# Shaping an antibody Fv against MauL

A tryptophan on a loop is the landmark of this site on MauL, a methylamine utilization protein from Hyphomicrobiales. Around it lie strands and loops carrying both nonpolar and charged side chains. All complexes here are modeled, and every binding outcome is a prediction rather than a measurement.

Target: MVMQTMLRVLTVSLAFALTSYALPAAADEFEVTIHHVELQDPGLKAKVGDAISFVNHADISHNLYLTYEDGQVETLDTQPPRTTKRTVLKRAGHVVVRCWIHPIIRMEFDVAAK

Starting Fv: VH: QVQLQESGPGLVKPSETLSLTCTVSGFSIKNYASHWVRQAPGKGLEWLGVIIGRGDTMYNTPFTSRLTISVDTSKNQFSLKLSSVTAADTAVYYCAREGSGYLDHWGQGTLVTVSS VL: EIVLTQSPDFQSVTPKEKVTITCRASQSIGRYLHWYQQKPDQSPKLLIKHATTLQSGIPSRFSGSGSGTDFTLTINSLEAEDAATYYCQQGYSFLTTFGQGTKLEIK

The predicted pose of the binder on its target:
């Protein structure tokens, strides 16, 4: 019990020291569900550093990819039914989400600077 | 400086395979979509296909049985093979990089003539 | 397939004139219409992206307008160096397509 008590005291001391610094901006987490061949846009108001989880509720696989405003592509790879793929937004600007398997899929949103 | 350069044989015999390579610099090919476009003499631009840097491809419908696009990310290159060529495949072949839906950088183009 | 139809196919133009080229899409493509200039024996060059955004290094006499299905490229005060073939392209689908081209020649 002494070892566990010492760890808790050290943790509390570190937490008090951290409260004397400016807190970093919190990263937001968004969920986008995939239903058949449609992405359910939750009204994304995202910034650099935020995360999106794509949850495949469809009975078919997807292969989502993001195209950032400067043309850089991030692929999420094959996403089977009932699985989740997470990405952290790396760049500000307009972003387009498409599916490599299902070209009709398209979702767009803007990413604010951090 | 973003650059793309096509290379390969300028003359191909009918029924053989046309093979071209695009070498890119100033960006990592794995991070962008890369396209092949051709232009027959005196004609308009014809899109052939696209590859994302890890190897996913999409081809224009008339070419799905004859066209292969591949990528070598370690060499910063992507390639085109068009099988069973005829005189109708005589064209200038361009490689291009996609921005967000648009083709912002193009190679110089290379003329490939299909002739016996 | 999204078909892009340009008008006119050909236009003979006088320097200093305002020139208008149209592109009509077979379905709505939002603003995902792009314009290219191609001079003889050269690669195409991006002029306008996303219907209205001028590409860096392109002279301000070029402008684009439209959304949905109807798009216009405008050259205000044509210069002799603008004699070229102009293409529209849709990037809404990665099954991308080009218009048939519009050739501008100087009178």
């Amino acid at each position: 019990m002494v070892m566990q008590t010492m760890l808790r005291v050290l943790t509390v001391s570190l937490a008090f020291a951290l409260t004397s610094y400016a807190l970093p901006a919190a990263a937001d987490e968004f969920e986008v569900t995939i239903h058949h061949v449609e992405l359910q846009d939750p009204g994304l108001k995202a910034k650099v550093g935020d995360a999106i989880s794509f949850v495949n509720h469809a009975d078919i696989s997807h292969n989502l990819y993001l195209t950032y405003e400067d043309g850089q592509v991030e692929t999420l790879d094959t996403q089977p039914p009932r699985t989740t793929k997470r990405t952290v937004l790396k760049r500000a600007g307009h972003v387009v989400v498409r599916c490599w398997i299902h070209p009709i899929i398209r979702m767009e949103f803007d990413v604010a600077a951090k | 400086q973003v650059q793309l350069q096509e290379s390969g044989p300028g003359l191909v015999k009918p029924s053989e395979t046309l093979s071209l390579t695009c070498t890119v610099s100033g960006f990592s090919i794995k991070n962008y979509a890369s396209h092949w476009v051709r232009q027959a003499p005196g004609k308009g631009l014809e899109w052939l296909g696209v590859i994302i840097g890890r190897g996913d491809t999409m081809y224009n419908t008339p070419f799905t049985s004859r066209l292969t696009i591949s990528v070598d990310t370690s060499k910063n290159q992507f390639s085109l093979k068009l099988s069973s060529v005829t005189a109708a495949d005589t064209a200038v072949y361009y490689c291009a990089r996609e921005g967000s839906g648009y083709l912002d950088h193009w190679g110089q183009g290379t003329l490939v003539t299909v002739s016996s | 397939e999204i078909v892009l139809t340009q008008s006119p196919d050909f236009q003979s133009v006088t320097p200093k004139e305002k020139v208008t080229i149209t592109c009509r899409a077979s379905q709505s493509i939002g603003r995902y219409l792009h314009w290219y200039q191609q001079k003889p024996d050269q690669s195409p060059k991006l002029l306008i992206k996303h219907a209205t955004t001028l590409q860096s290094g392109i002279p301000s006499r070029f402008s684009g307008s439209g959304s949905g299905t109807d798009f216009t490229l405008t050259i205000n005060s044509l210069e002799a160096e603008d004699a070229a073939t102009y293409y529209c392209q849709q990037g809404y689908s990665f099954l991308t397509t080009f218009g048939q081209g519009t050739k501008l020649e100087i009178k």

Numbering is sequential along each chain. Binder residues are marked VH or VL, and unmarked residues belong to MauL. Each mutant is made from and compared with the baseline, the best design so far.

1. What does VH I52M with VL Y92P do, when the isoleucine rests against Y65, V73, T75 and W100 and the tyrosine's backbone hydrogen-bonds to R98 and R106? Predicted binding hardly moves, and the baseline stays. Methionine keeps most of the packing, while proline loses both bonds. New contacts, including a salt bridge from VL R31 to E108, may compensate.

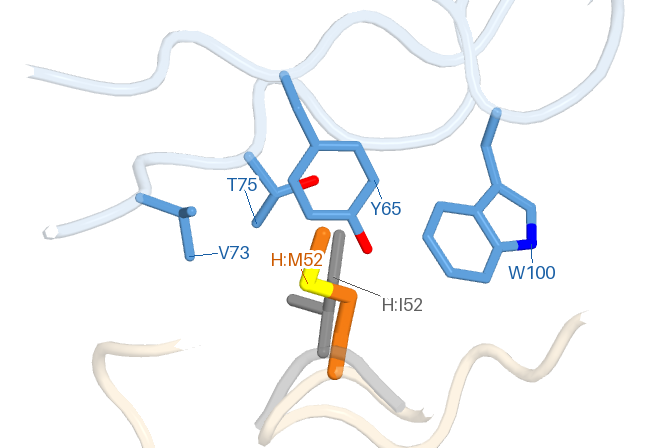
VH I52M, with the old side chain gray, the new one orange, and target residues Y65, V73, T75 and W100 blue. Each close-up shows one of several predicted models, with close polar atoms joined by dashes; only those that persist from model to model count as bonds in the text.

2. How about VH I52V/G99D, which shortens that isoleucine and replaces a glycine grazing T67 and G71? The predicted loss is large, and the Fv has no reliable placement. Aspartate may crowd a space suited to glycine, though the swaps cannot be separated.

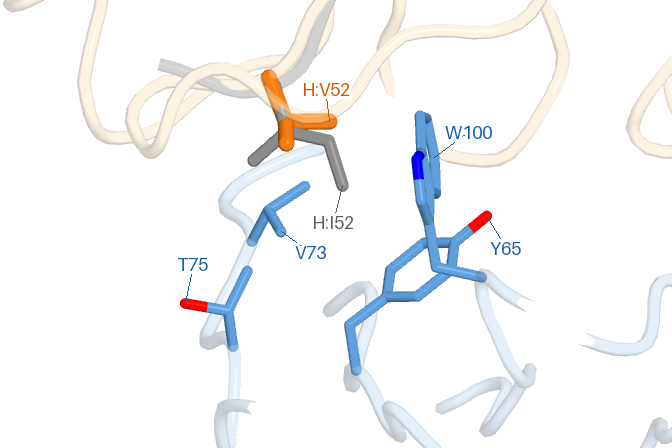
VH I52V laid onto the baseline's pose, with Y65, V73, T75 and W100.

3. VH D56 lies against W100, and VH E98 skims G71 and R98. What follows from VH D56I/E98W? A large predicted loss, with no dependable complex to inspect. Trading two acids for hydrophobic bulk may suit this partly polar surface poorly.

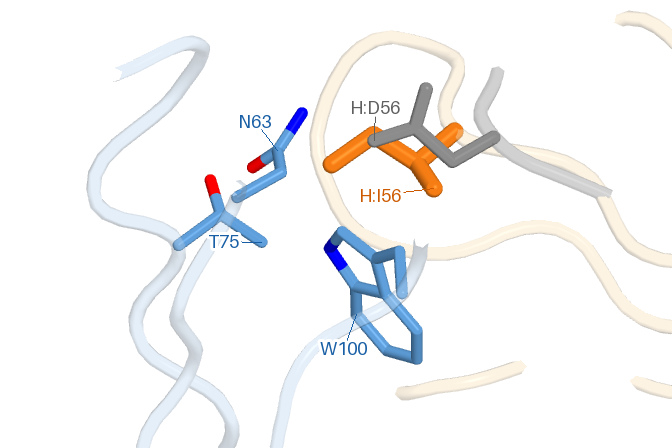
VH D56I beside N63, T75 and W100.

4. VL Y32 hydrogen-bonds to H94 and E108 and leans on R106 and E108. What if VL Y32F accompanies VH D56Y, next to W100? Predicted binding falls steeply, and the model settles on no convincing arrangement. Either the missing hydroxyl or the added ring could contribute.

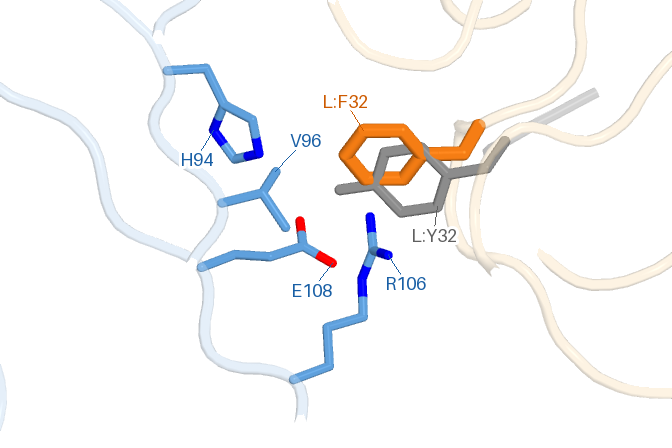
VL Y32F among H94, V96, R106 and E108.

5. VH Y32 covers G71 and Q72. How does VH Y32N fare alongside VL Y32D, at the contact with H94, R106 and E108? It brings a large predicted loss and an uncertain geometry. Two aromatic surfaces disappear, and the new acid may repel E108.

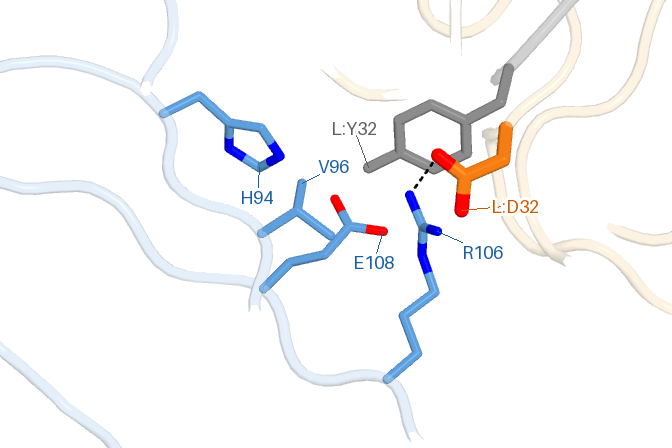
VL Y32D with H94, V96, R106 and E108.

6. VH S100 only brushes T67, Y68, E69, G71 and V96. What comes of VH S100Y with VL Y32H, again beside E108? The result is a predicted loss. The new tyrosine packs broadly and bonds to the backbone of V95 and V96, while histidine bonds to R106 and E108. VL F94 leaves P103, but the contacts do not clearly explain the decline.

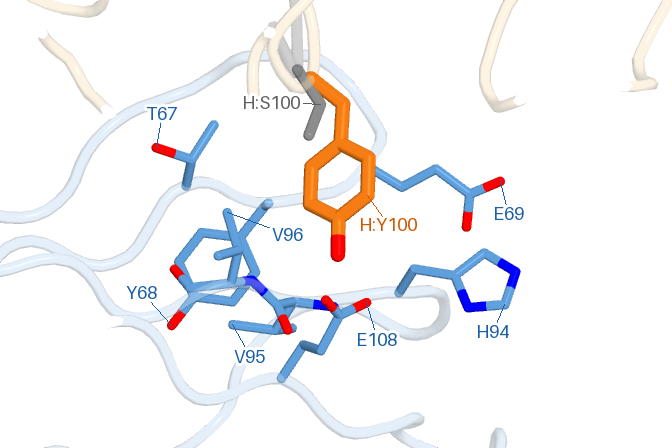
VH S100Y with T67, Y68, E69, H94, V95 and V96.

7. Does VH T57V with VL Y32Q matter, given the threonine's backbone bond to W100 and the tyrosine's bonds to H94 and E108? The prediction is essentially unchanged, so the baseline stands. Those bonds vanish, and glutamine just rests against R106. The tyrosine's hydroxyl therefore seems dispensable here.

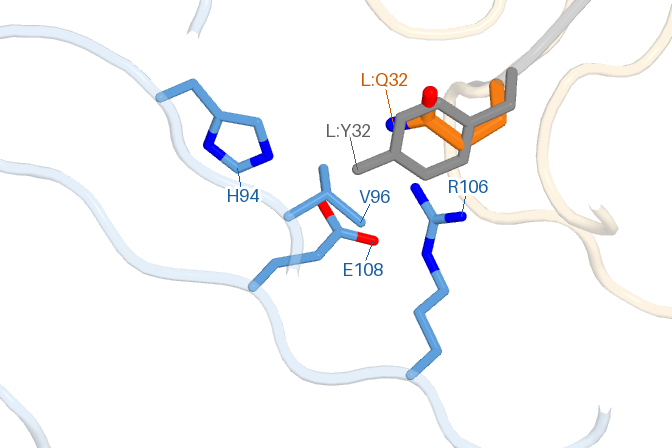
VL Y32Q near H94, V96, R106 and E108.

8. What happens when VH Y32V replaces the ring over G71 and Q72, and VL R31K replaces an arginine bonded to H94? A large loss is predicted, without a trustworthy binding mode. As in mutant 5, removing the VH ring is a plausible cause.

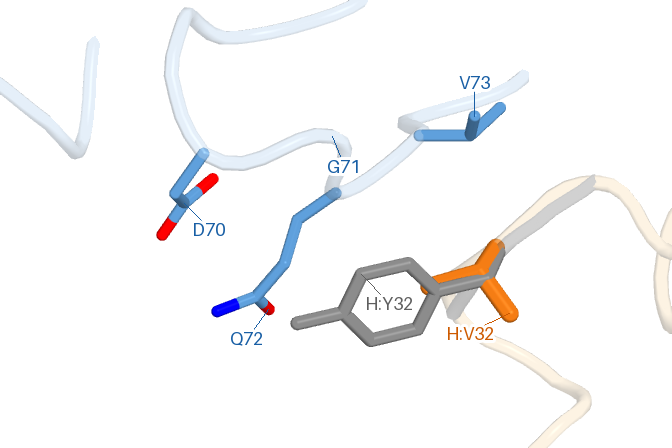
VH Y32V laid onto the baseline's pose, with D70, G71, Q72 and V73.

9. And VH Y32N with VL Y32E, changing the tyrosines against Q72 and E108, respectively? This too gives a large predicted loss and no clear placement. Every mutant lacking VH Y32 fares badly, which suggests its packing matters, although each carries a second swap.

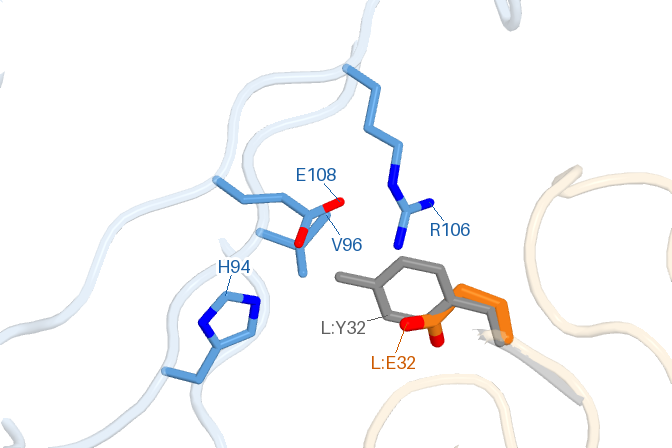
VL Y32E laid onto the baseline's pose, with H94, V96, R106 and E108.

10. VL G91 bonds to R98 through its backbone. Where does VL Y32F/G91S lead, with the hydroxyl facing H94 and E108 also removed? To a large predicted loss, with contacts too uncertain to read. Both mutants carrying this phenylalanine do poorly, yet glutamine is tolerated, so lost hydrogen bonds alone are an unlikely explanation.

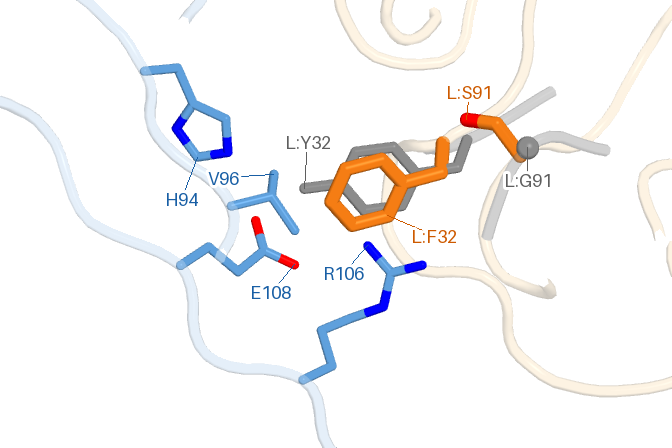
VL Y32F/G91S with H94, V96, R106 and E108.

11. VH R54 hydrogen-bonds to T75 and pairs with D77, while the VL Y92 backbone holds R98 and R106. What do VH R54K and VL Y92K do together? They produce a predicted loss. The VH lysine finds no steady partner, and the VL lysine merely grazes the arginines, whose positive charge may repel it.

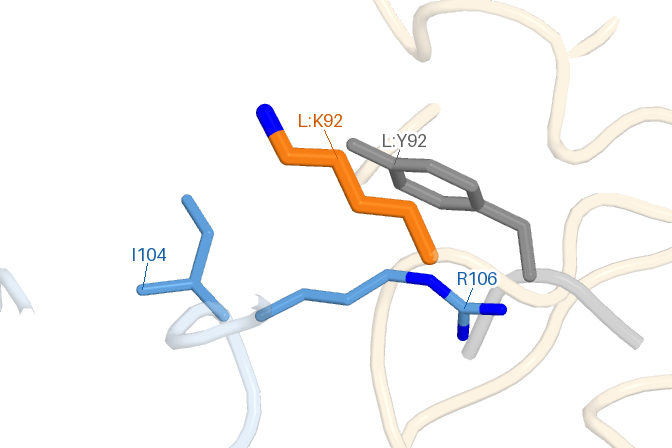
VL Y92K beside I104 and R106.

12. What about VH R54K/S100L, replacing the partner of D77 and the serine near T67 and V96? This is a predicted gain, and both swaps enter the baseline. Lysine again lacks a steady contact, while leucine settles against T67 and V96. Nonpolar packing is the likelier source, though it is not isolated, and mutant 6 suggests that bulk alone may not suffice.

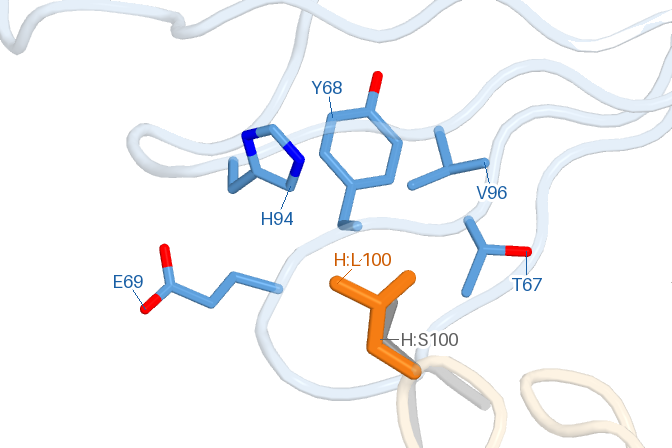
VH S100L with T67, Y68, E69, H94 and V96.

13. VH I52 now touches Y65, V73 and W100, and VH M58 also meets W100. What is the effect of trimming both with VH I52G/M58A? A gain is predicted, and this mutant becomes the baseline. Both positions largely let go, but VH K54 bonds to the T75 backbone, and VL F94 and VL L95 reach P103. The extra room may let the Fv seat differently.

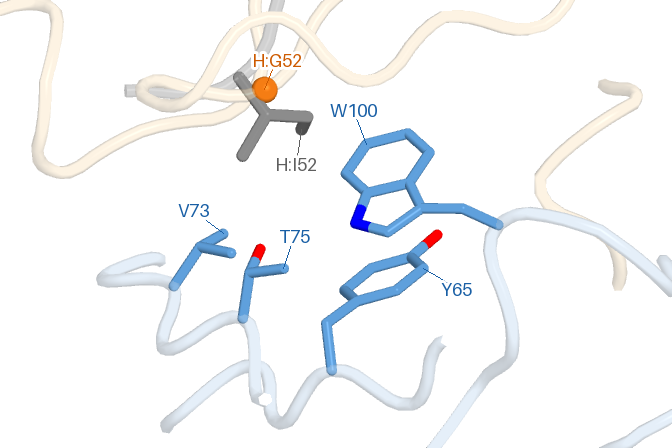
VH I52G with Y65, V73, T75 and W100.

14. VH A33 scarcely reaches V73, and VL F94 lies against C99, W100 and P103. How do the larger side chains of VH A33L and VL F94W fare? Predicted binding stays level, and neither is kept. Leucine meets V73 and W100, while tryptophan bonds to the C99 backbone but gives up W100, perhaps an even exchange.

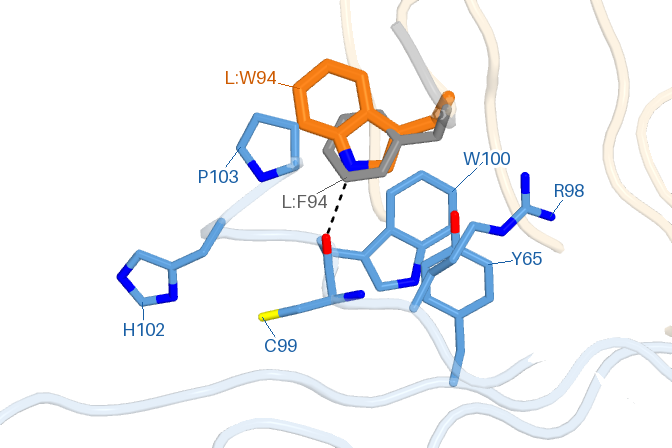
VL F94W among Y65, R98, C99, W100, H102 and P103.

15. VH D56 now bonds to N63 and touches W100, and VH E98 forms a salt bridge with R98. Does VH D56E/E98D, which preserves both charges, change anything? Yes, it gives a predicted loss. The longer acid sits near negatively charged D77, and the shorter one loses R98, so reach appears to matter alongside charge.

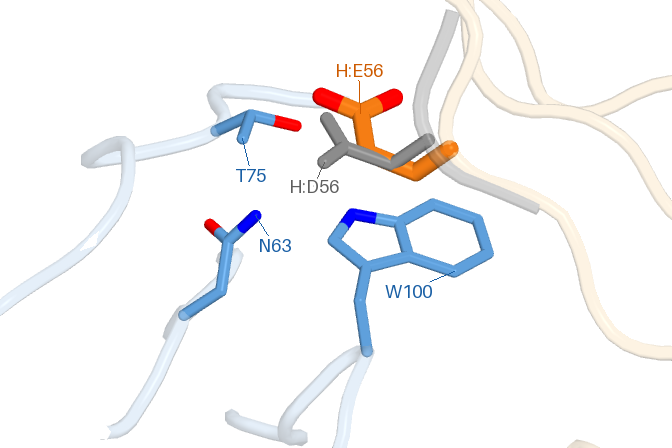
VH D56E beside N63, T75 and W100.

16. VH G52 lightly touches W100, while VL Y32 engages H94, V96, R106 and E108. What results from VH G52D with VL Y32T? Neither gain nor loss is predicted, and the baseline holds. Aspartate hydrogen-bonds to T75 and W100, possibly offsetting threonine's nearly complete loss of contact.

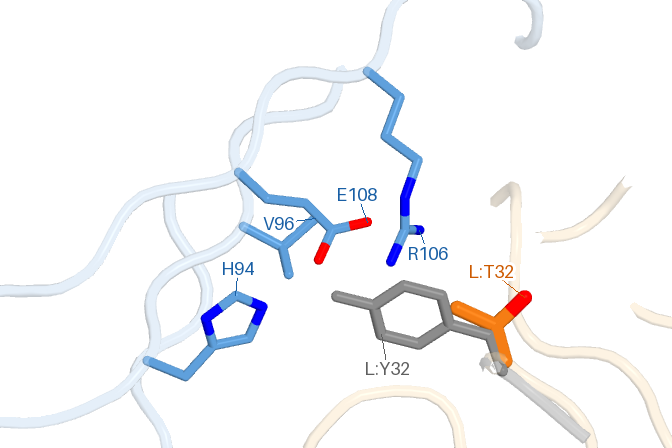
VL Y32T with H94, V96, R106 and E108.

17. How does VL G91E/F94L play out, replacing the glycine bonded to R98 and the ring against C99, W100 and P103? It yields a predicted gain, and both swaps are kept. Glutamate forms salt bridges with R98 and R106, although VH E98 loses its own bridge. Leucine stays against W100 and P103 and adds a backbone bond to P103. Charge pairing and a better loop fit may both contribute.

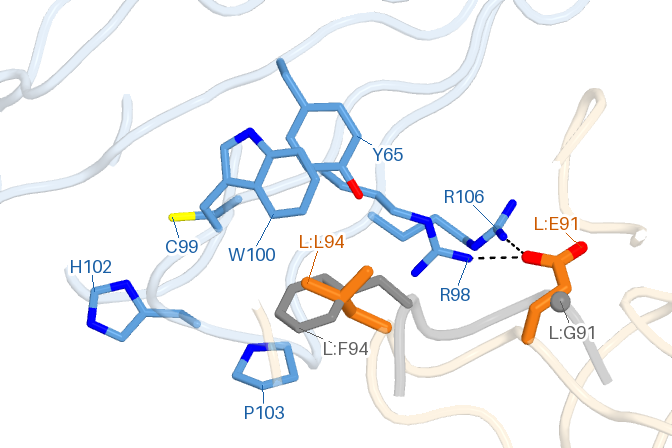
VL G91E/F94L with Y65, R98, C99, W100, P103 and R106.

The best design is mutant 17, which carries VH I52G/R54K/M58A/S100L and VL G91E/F94L. It shows a large predicted gain over the start, and its interface is modeled with confidence.

Final Fv: VH: QVQLQESGPGLVKPSETLSLTCTVSGFSIKNYASHWVRQAPGKGLEWLGVIGGKGDTAYNTPFTSRLTISVDTSKNQFSLKLSSVTAADTAVYYCAREGLGYLDHWGQGTLVTVSS VL: EIVLTQSPDFQSVTPKEKVTITCRASQSIGRYLHWYQQKPDQSPKLLIKHATTLQSGIPSRFSGSGSGTDFTLTINSLEAEDAATYYCQQEYSLLTTFGQGTKLEIK

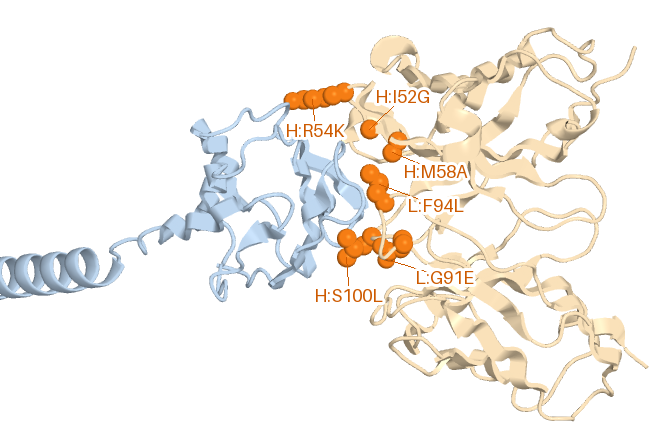
The final complex, with MauL pale blue, the Fv pale orange, and side chains that differ from the start as orange spheres.

The predictions favor an acid at VL 91 that reaches R98 and R106, together with medium-sized nonpolar side chains at VH 100, against T67, H94 and V96, and at VL 94, against W100 and P103. They also favor small residues at VH 52 and VH 58, leaving VH V50 and VH D56 to pack on W100. Because the swaps come in pairs, these preferences are best supported as combinations.

At the edges, the favored design keeps the VH Y32 ring over G71 and Q72, the VH N31 backbone bond to V73, and positive charges at VH 54 and VL 31 facing D77 and E108. VL 32 can accept glutamine or threonine, whereas mutants with phenylalanine, histidine or an acid there all show predicted losses. The predictions also caution against shrinking VH Y32, altering the acids VH D56 and VH E98, putting aspartate at VH 99, or placing lysine at VL 92 beside the target's arginines.